The target is an anti-sigma factor antagonist from Micromonosporaceae.

Target sequence: MTDGRWEMSPDLESTAAELSLTVVRDGAEVRVAADGEVDMSTADSLRDCLDELLDQKPEKVVVDLAGVTFLDSSGIATLVRAYNRAINQGAGLNVVNCQANVRRVLELTGLLAVMTEGT

Starting minibinder sequence: PFKRYLEEFKKVTDPDEKRELMVEILDEMEEVFDRRVKRGEEEGDKELLAIVKIFKDLAEQADEEEFEVVARSFEIFMEQVN

The two are predicted to dock like this:
């Protein structure tokens, strides 16, 4: 029962080669599992995914970073943008399952405290 | 060393002034941390310098609404380094 999400949907393969995104909807909550690296070459793919999901007016978006091995300023800006959009439309956005290096960057920038509330 | 900057940053409410002040503070922090990295004084200085550079990119790229989140995040960062 784990999740049939190990098989990627072809309609999600428009992302950059370094990043794979899996979307799971559970009622009013949407979870995006990211796998790979989020940098200048892949951040637009994550942004487009999150924008599309937020257009559907979920109550909460959970960004699962368990598979993310690298996150730079482009990736962080993408998360900030999505968080701001969520709050402005009355929704929530959280990040979860950060690997140690990514967690450290989010802790030092102060964004982990902002985005993990309610984990 | 950065406590006065944090207090001043919290007082500024105009977004354009706040962004300008943030960039000024970040330039000073970058200079301080770059010198500390070159002297090899503390293990965490390279991380702090990297975070400063991330904030410079965020300050440049964020629109007015996004900047409110960036500014709050920056206040938390400054509290940690004081």
């Amino acid at each position: 029962m784990t999740d049939g999400r190990w098989e990627m949907s072809p309609d999600l393969e428009s992302t950059a080669a370094e990043l794979s995104l899996t979307v799971v909807r559970d009622g009013a909550e949407v979870r995006v599992a990211a796998d790979g690296e989020v940098d200048m070459s892949t951040a637009d793919s994550l942004r487009d995914c999150l924008d599309e999901l937020l257009d559907q007016k979920p109550e909460k978006v959970v960004v699962d970073l368990a598979g993310v091995t690298f996150l730079d300023s482009s990736g962080i800006a993408t998360l900030v943008r999505a968080y701001n959009r969520a709050i402005n439309q009355g929704a929530g956005l959280n990040v979860v399952n950060c690997q140690a290096n990514v967690r450290r960057v989010l802790e030092l920038t102060g964004l982990l405290a902002v985005m993990t509330e309610g984990t | 060393p950065f406590k006065r900057y944090l207090e001043e940053f919290k007082k500024v409410t105009d977004p354009d002034e706040k962004r300008e002040l943030m960039v000024e503070i970040l330039d000073e922090m970058e200079e301080v941390f770059d010198r500390r990295v070159k002297r090899g004084e503390e293990e965490g200085d390279k991380e702090l310098l990297a975070i400063v550079k991330i904030f410079k990119d965020l300050a440049e790229q964020a629109d007015e609404e996004e900047f409110e989140v960036v500014a709050r995040s920056f206040e938390i960062f400054m509290e940690q380094v004081n």

The effect of each mutation is inferred from a modelled complex, so structures and outcomes alike are computed rather than measured.

Round 1 tries p.Ile54Gln + p.Glu65Tyr on the starting binder, the initial working design. Ile54, in the binder's third helix, rests against target Ser73 and Ile76, while Glu65, in the fourth, hydrogen-bonds to target Asn88. The pair comes out far behind in the prediction. The model cannot place this binder reliably, so there are no new contacts to read. A polar amide may sit poorly beside target Ile76, but the tyrosine could also contribute.

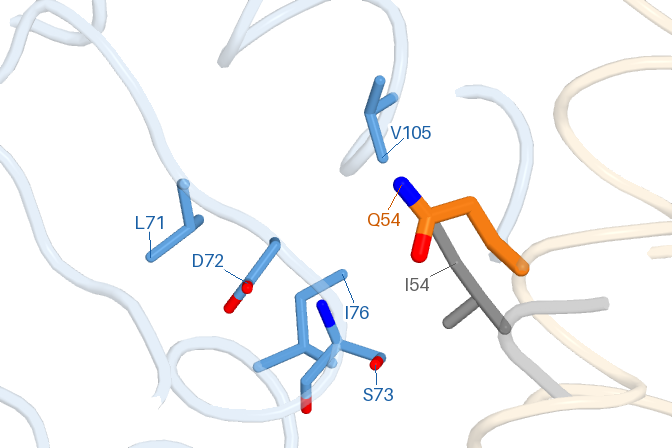
Binder p.Ile54Gln near target Ser73, Ile76 and Val105, with the old side chain gray, the new one orange and target residues blue. Throughout, dashed lines are the polar contacts of just the one model drawn; the discussion ignores those that don't recur across predictions.

Round 2 makes p.Leu58Asn, a turn further along the third helix, where the leucine lies against target Ile76 and Ala77. In the prediction, it falls far behind the working design. No dependable arrangement of the chains emerges. Asparagine is fairly close to leucine in size, but its amide needs hydrogen-bond partners that these nonpolar target side chains cannot supply, which probably explains the loss.

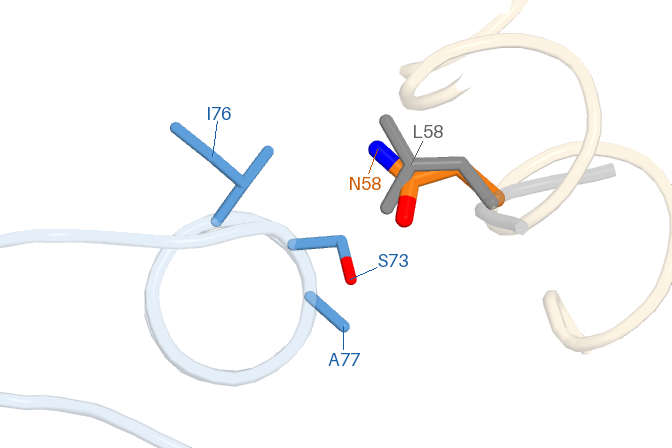
Binder p.Leu58Asn beside target Ser73, Ile76 and Ala77.

Round 3 reverses a charge in the fourth helix with p.Arg72Glu. The arginine only grazes target Tyr83 and Val114. This variant comes out behind in the prediction. Glu72 settles against Val114, so a firmer contact need not mean a better design. The contacts offer no clear reason for the decline.

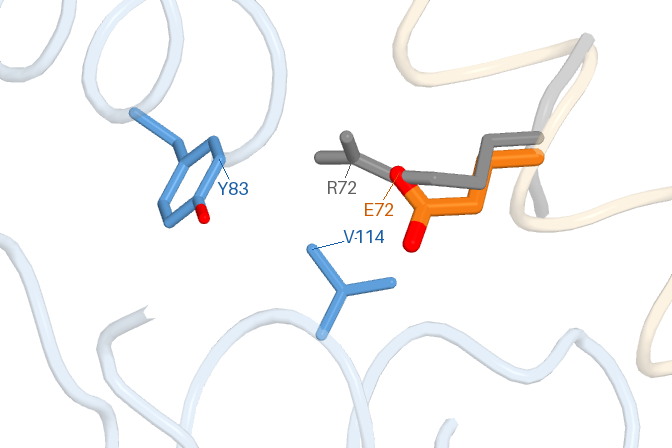
Binder p.Arg72Glu with target Tyr83 and Val114.

Round 4 combines p.Glu47Thr + p.Glu66His. Glu47, in the third helix, lies along target Arg104 and Leu108 and forms a salt bridge with that arginine. Glu66, in the fourth, leans on target Arg81 and makes a salt bridge of its own. The prediction puts the combination far behind, with no trustworthy placement on the target. Neither replacement carries a negative charge, so lost pairing with the arginines is a likely cause, though this round cannot say which position matters more.

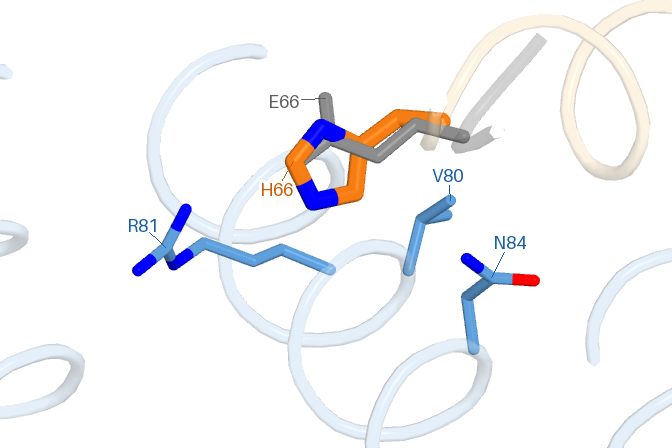
Binder p.Glu66His near target Val80, Arg81 and Asn84.

Round 5 tests p.Glu65Tyr + p.Arg72Phe, replacing the glutamate that bonds to target Asn88 and the arginine that skims target Tyr83 and Val114. The result lands behind the working design in the prediction. Phe72 meets Val114, and Tyr65 trades the Asn88 bond for one to target Asn84 that involves the backbone. Either aromatic ring could be responsible. Since Tyr65 appears here with a milder penalty than in round 1, suspicion for that earlier result shifts toward Gln54.

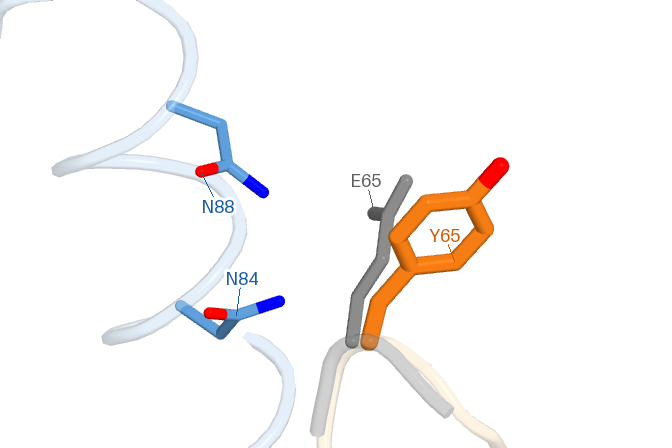
Binder p.Glu65Tyr alongside target Asn84 and Asn88.

Round 6 introduces p.Ile51Met in the third helix, where the isoleucine nestles among target Val105, Leu108 and Thr109. Methionine comes out behind in the prediction. It keeps only the contact with Leu108. Both residues are hydrophobic, so shape is the likely issue: a slender, flexible chain seems to fill this spot less well than branched isoleucine.

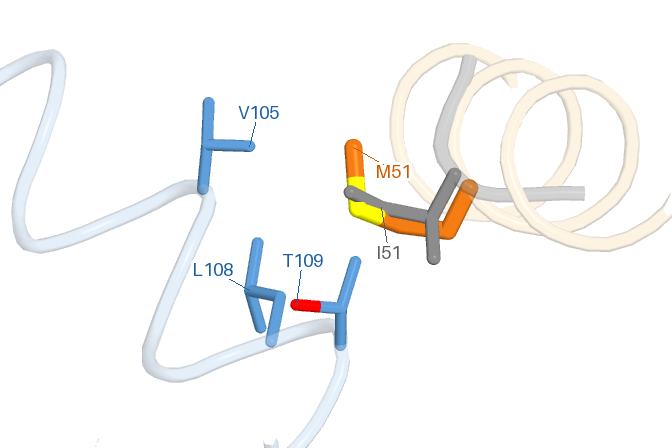
Binder p.Ile51Met among target Val105, Leu108 and Thr109.

Round 7 pairs p.Glu47Ile + p.Val70Leu. Glu47 is the salt-bridge partner of target Arg104 and also touches target Leu108, while Val70, in the fourth helix, just brushes target Val80. Together they finish far behind in the prediction, and the modelled complex is too uncertain to interpret. Isoleucine might suit Leu108 but cannot balance the arginine's charge. The bulkier Leu70 may add to the cost.

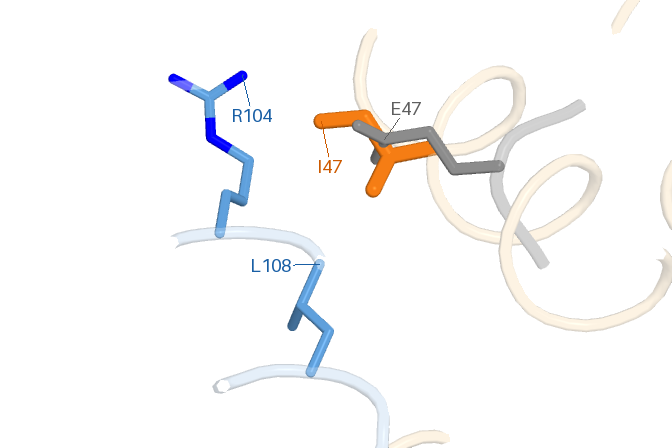
Binder p.Glu47Ile next to target Arg104 and Leu108.

Round 8 makes p.Ile54Ala, shortening the side chain that meets target Ser73 and Ile76. The prediction leaves it far behind the working design, again without a reliable placement. Alanine favors helices, so a disrupted helix is an unlikely explanation. Taken with the glutamine of round 1, this suggests that the starting design depends on nonpolar bulk at position 54.

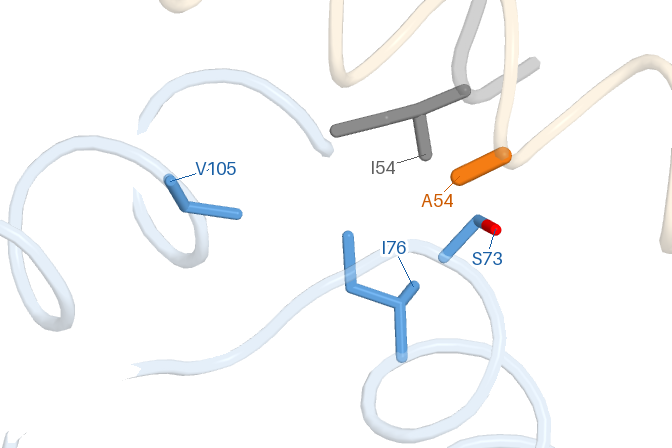
Binder p.Ile54Ala near target Ser73, Ile76 and Val105.

Round 9 changes neighbors in the fourth helix with p.Arg72Trp + p.Ser73His. Arg72 lightly touches target Tyr83 and Val114. The binder's own Ser73 hydrogen-bonds to the backbone of target Thr109 and sits against target Leu111. This design comes out far behind in the prediction. The model finds no convincing way to seat it. Large rings may crowd the target around its Gly110 loop, although their separate effects are unknown.

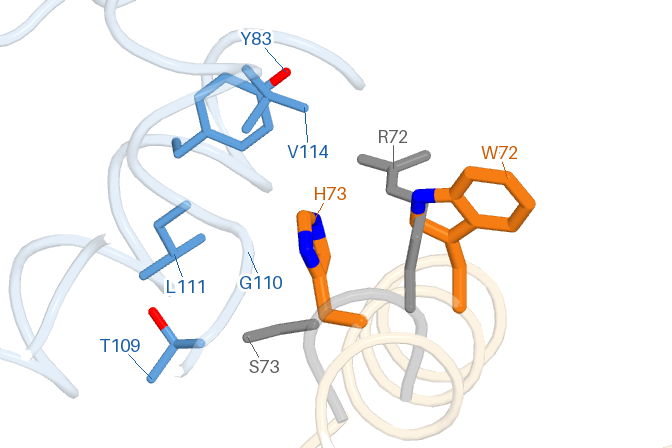
Binder p.Arg72Trp + p.Ser73His with target Tyr83, Thr109, Gly110, Leu111 and Val114.

Round 10 applies p.Ile51Lys to the residue lodged among target Val105, Leu108 and Thr109. Lysine trails far behind in the prediction, and the binder's position becomes uncertain. Like methionine, it lacks isoleucine's branching, and it also brings a charge to a largely nonpolar patch. The cost of burying that charge could explain the steeper drop.

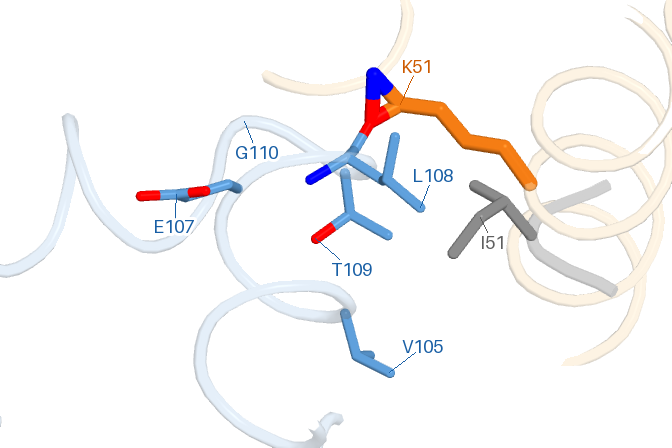
Binder p.Ile51Lys near target Val105, Leu108 and Thr109.

Round 11 tries p.Glu65Ser, exchanging the fourth-helix glutamate that hydrogen-bonds to target Asn88. It comes out far ahead in the prediction and becomes the working design. Ser65 keeps a bond to Asn88 and adds one to target Asn84. A serine hydroxyl can both donate and accept hydrogen bonds, which suits asparagine amides. Its small size may also allow a closer approach than either glutamate or tyrosine does.

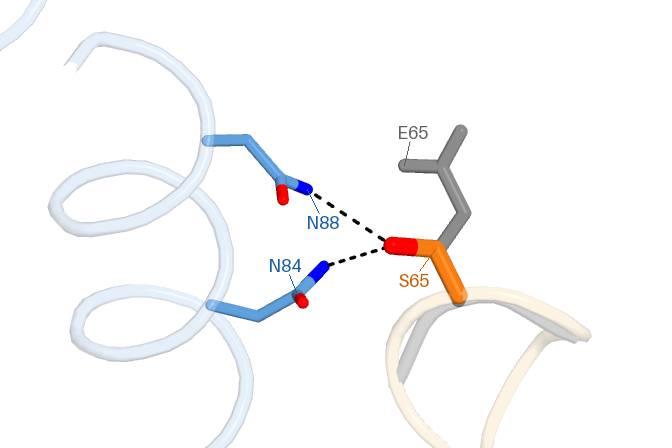
Binder p.Glu65Ser beside target Asn84 and Asn88.

Round 12 makes the same exchange in the third helix, p.Glu47Ser, at the residue that pairs with target Arg104 and rests on target Leu108. Against the new working design, the prediction places it far behind. Ser47 hardly reaches either residue, and the salt bridge is gone. This round isolates position 47, and it agrees with the threonine and isoleucine variants: glutamate's length and negative charge appear to matter here.

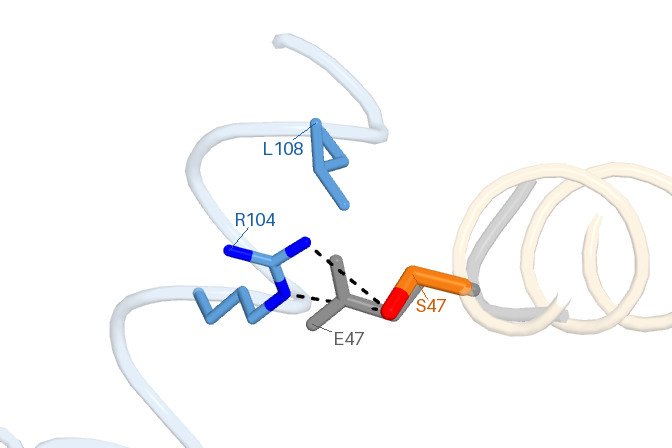
Binder p.Glu47Ser with target Arg104 and Leu108.

Round 13 brings p.Phe55Ser + p.Gln61Met to the third helix. Phe55 lies against target Thr109, and Gln61 makes only glancing contact with target Ala77. The pair comes out ahead in the prediction, and both mutations join Ser65 in the working design. Met61 now rests on target Ser73 and Ala77, while Ser55 keeps just a faint touch on Thr109. Elsewhere, binder Ser73 gains contact with target Gly110, and binder Ile54 loses its contacts with target Ser73 and Ile76. Methionine may cover the small Ala77 side chain better, or removing the phenylalanine ring may let the helices settle differently. Neither mutation is tested alone, so neither can take the credit.

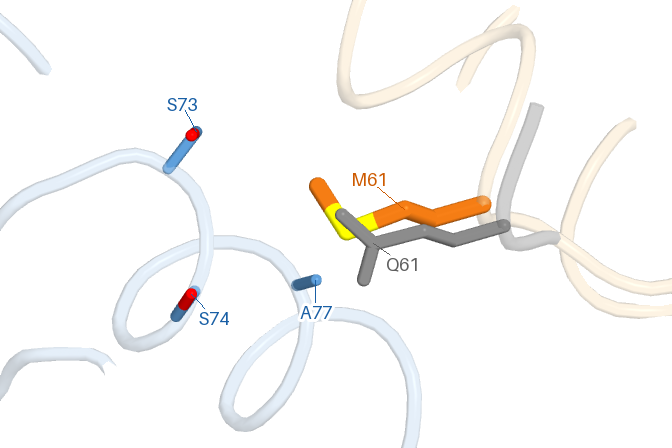
Binder p.Gln61Met near target Ser73, Ser74 and Ala77.

Round 14 tests p.Ile51Val + p.Leu58Phe, again in the third helix. Ile51 touches target Val105, Leu108 and Thr109, and Leu58 touches target Ile76 and Ala77. In the prediction, this variant ends up far behind. Val51 no longer reaches Val105, while Phe58 keeps the leucine's partners and extends to target Leu111. Other contacts disappear: binder Met61 leaves target Ala77, binder Ser65 loses its bond to target Asn88, and binder Ser73 loses its bond to the target Thr109 backbone. The ring may wedge the surfaces apart, the shorter valine may leave a gap, or both.

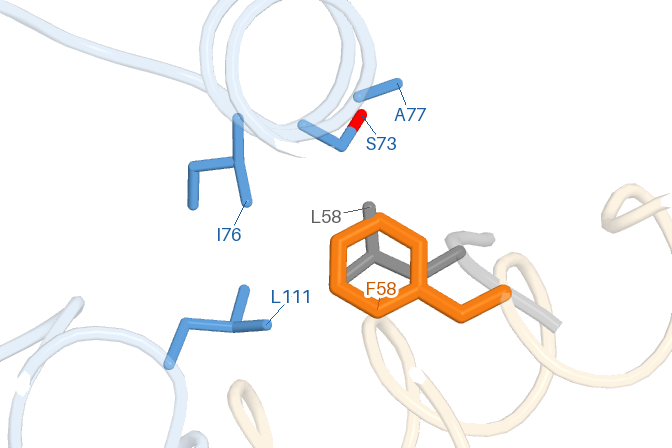
Binder p.Leu58Phe among target Ser73, Ile76, Ala77 and Leu111.

Round 15 makes p.Asp16Lys + p.Glu17Ala in the second helix, where neither residue has any consistent contact with the target. The prediction has it about level with the working design, which stays unchanged. The new residues also stay clear of the target, which probably explains why the shift in charge matters so little. Binder Ile54 regains target Ser73 and binder Phe77 meets target Thr109, with no evident benefit.

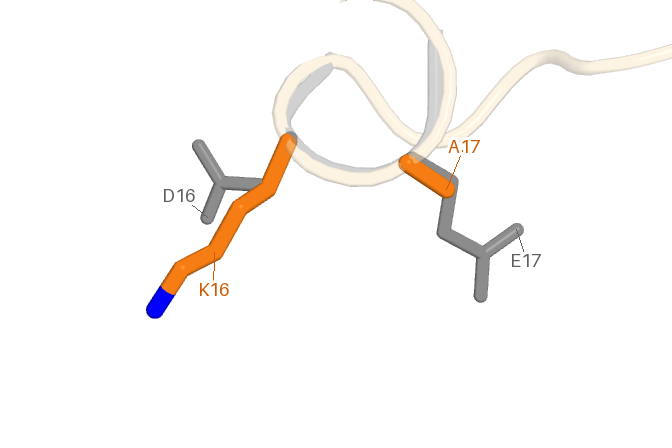
Binder p.Asp16Lys + p.Glu17Ala, with no target residue close enough to be drawn.

Round 16 introduces p.Ser73Gly in the binder's fourth helix. The serine bonds to the backbone of target Thr109 and sits against target Gly110 and Leu111. Glycine comes out roughly even in the prediction and is not carried forward. It only skims those residues and target Val114, while binder Ile54 picks up target Ser73 and binder Phe77 reaches target Leu108. The serine's hydrogen bond thus seems dispensable, or is offset by these adjustments. Alongside round 9, this hints that staying small matters more here than having a hydroxyl.

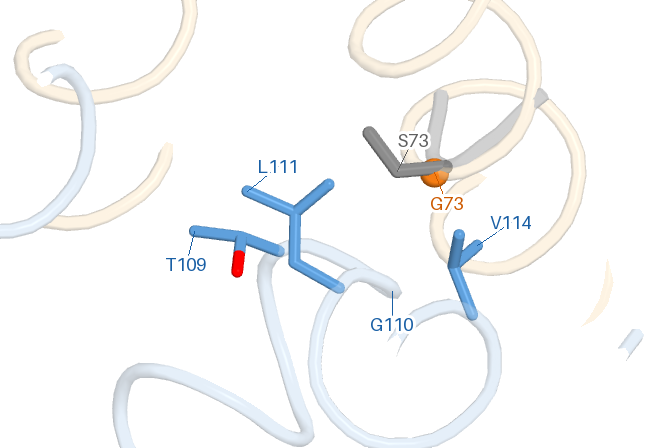
Binder p.Ser73Gly near target Thr109, Gly110, Leu111 and Val114.

The best design overall carries p.Phe55Ser + p.Gln61Met + p.Glu65Ser. It comes out far ahead of the starting binder in the prediction, and its interface is modelled with confidence.

Final sequence: PFKRYLEEFKKVTDPDEKRELMVEILDEMEEVFDRRVKRGEEEGDKELLAIVKISKDLAEMADESEFEVVARSFEIFMEQVN

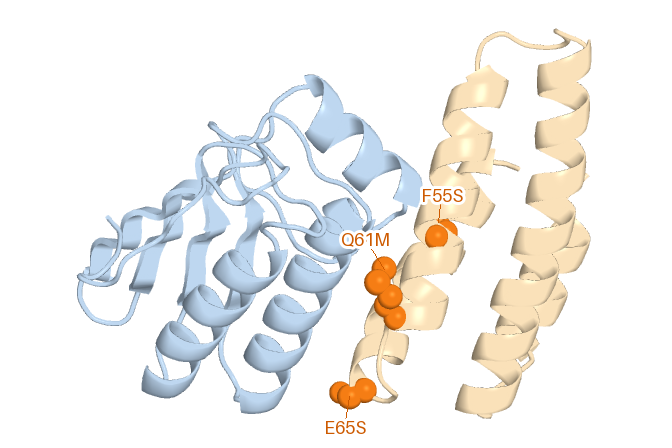
The whole final complex, with the target pale blue, the binder pale orange and the side chains that differ from the start as orange spheres.

For this target, the predictions favor an interface carried by the binder's third and fourth helices, with well-fitted hydrophobic side chains at its center. Position 51 does best with isoleucine against target Val105, Leu108 and Thr109, and position 58 with leucine against target Ile76 and Ala77. Isoleucine is worth keeping at 54, although its direct contacts fade in the final model. Met61, over target Ser73 and Ala77, is favored together with Ser55.

Around that center, the predictions favor glutamate at 47 to pair with target Arg104, a small polar residue at 65 to bond with target Asn84 and Asn88, and serine or glycine at 73 beside the target's Gly110 loop. Arginine at 72, next to target Val114, fares better than glutamate. Glu66 remains against target Arg81 and Asn84, though its role is never isolated. Binder Asp57, Val69, Ile76 and Gln80 also contact the target but go untested.

The predictions argue against removing the charge at 47, putting polar or charged groups at 51 or 58, and trimming 54 to alanine. Aromatic rings at 58, 65, 72 and 73 also call for caution, though each appears only alongside another mutation.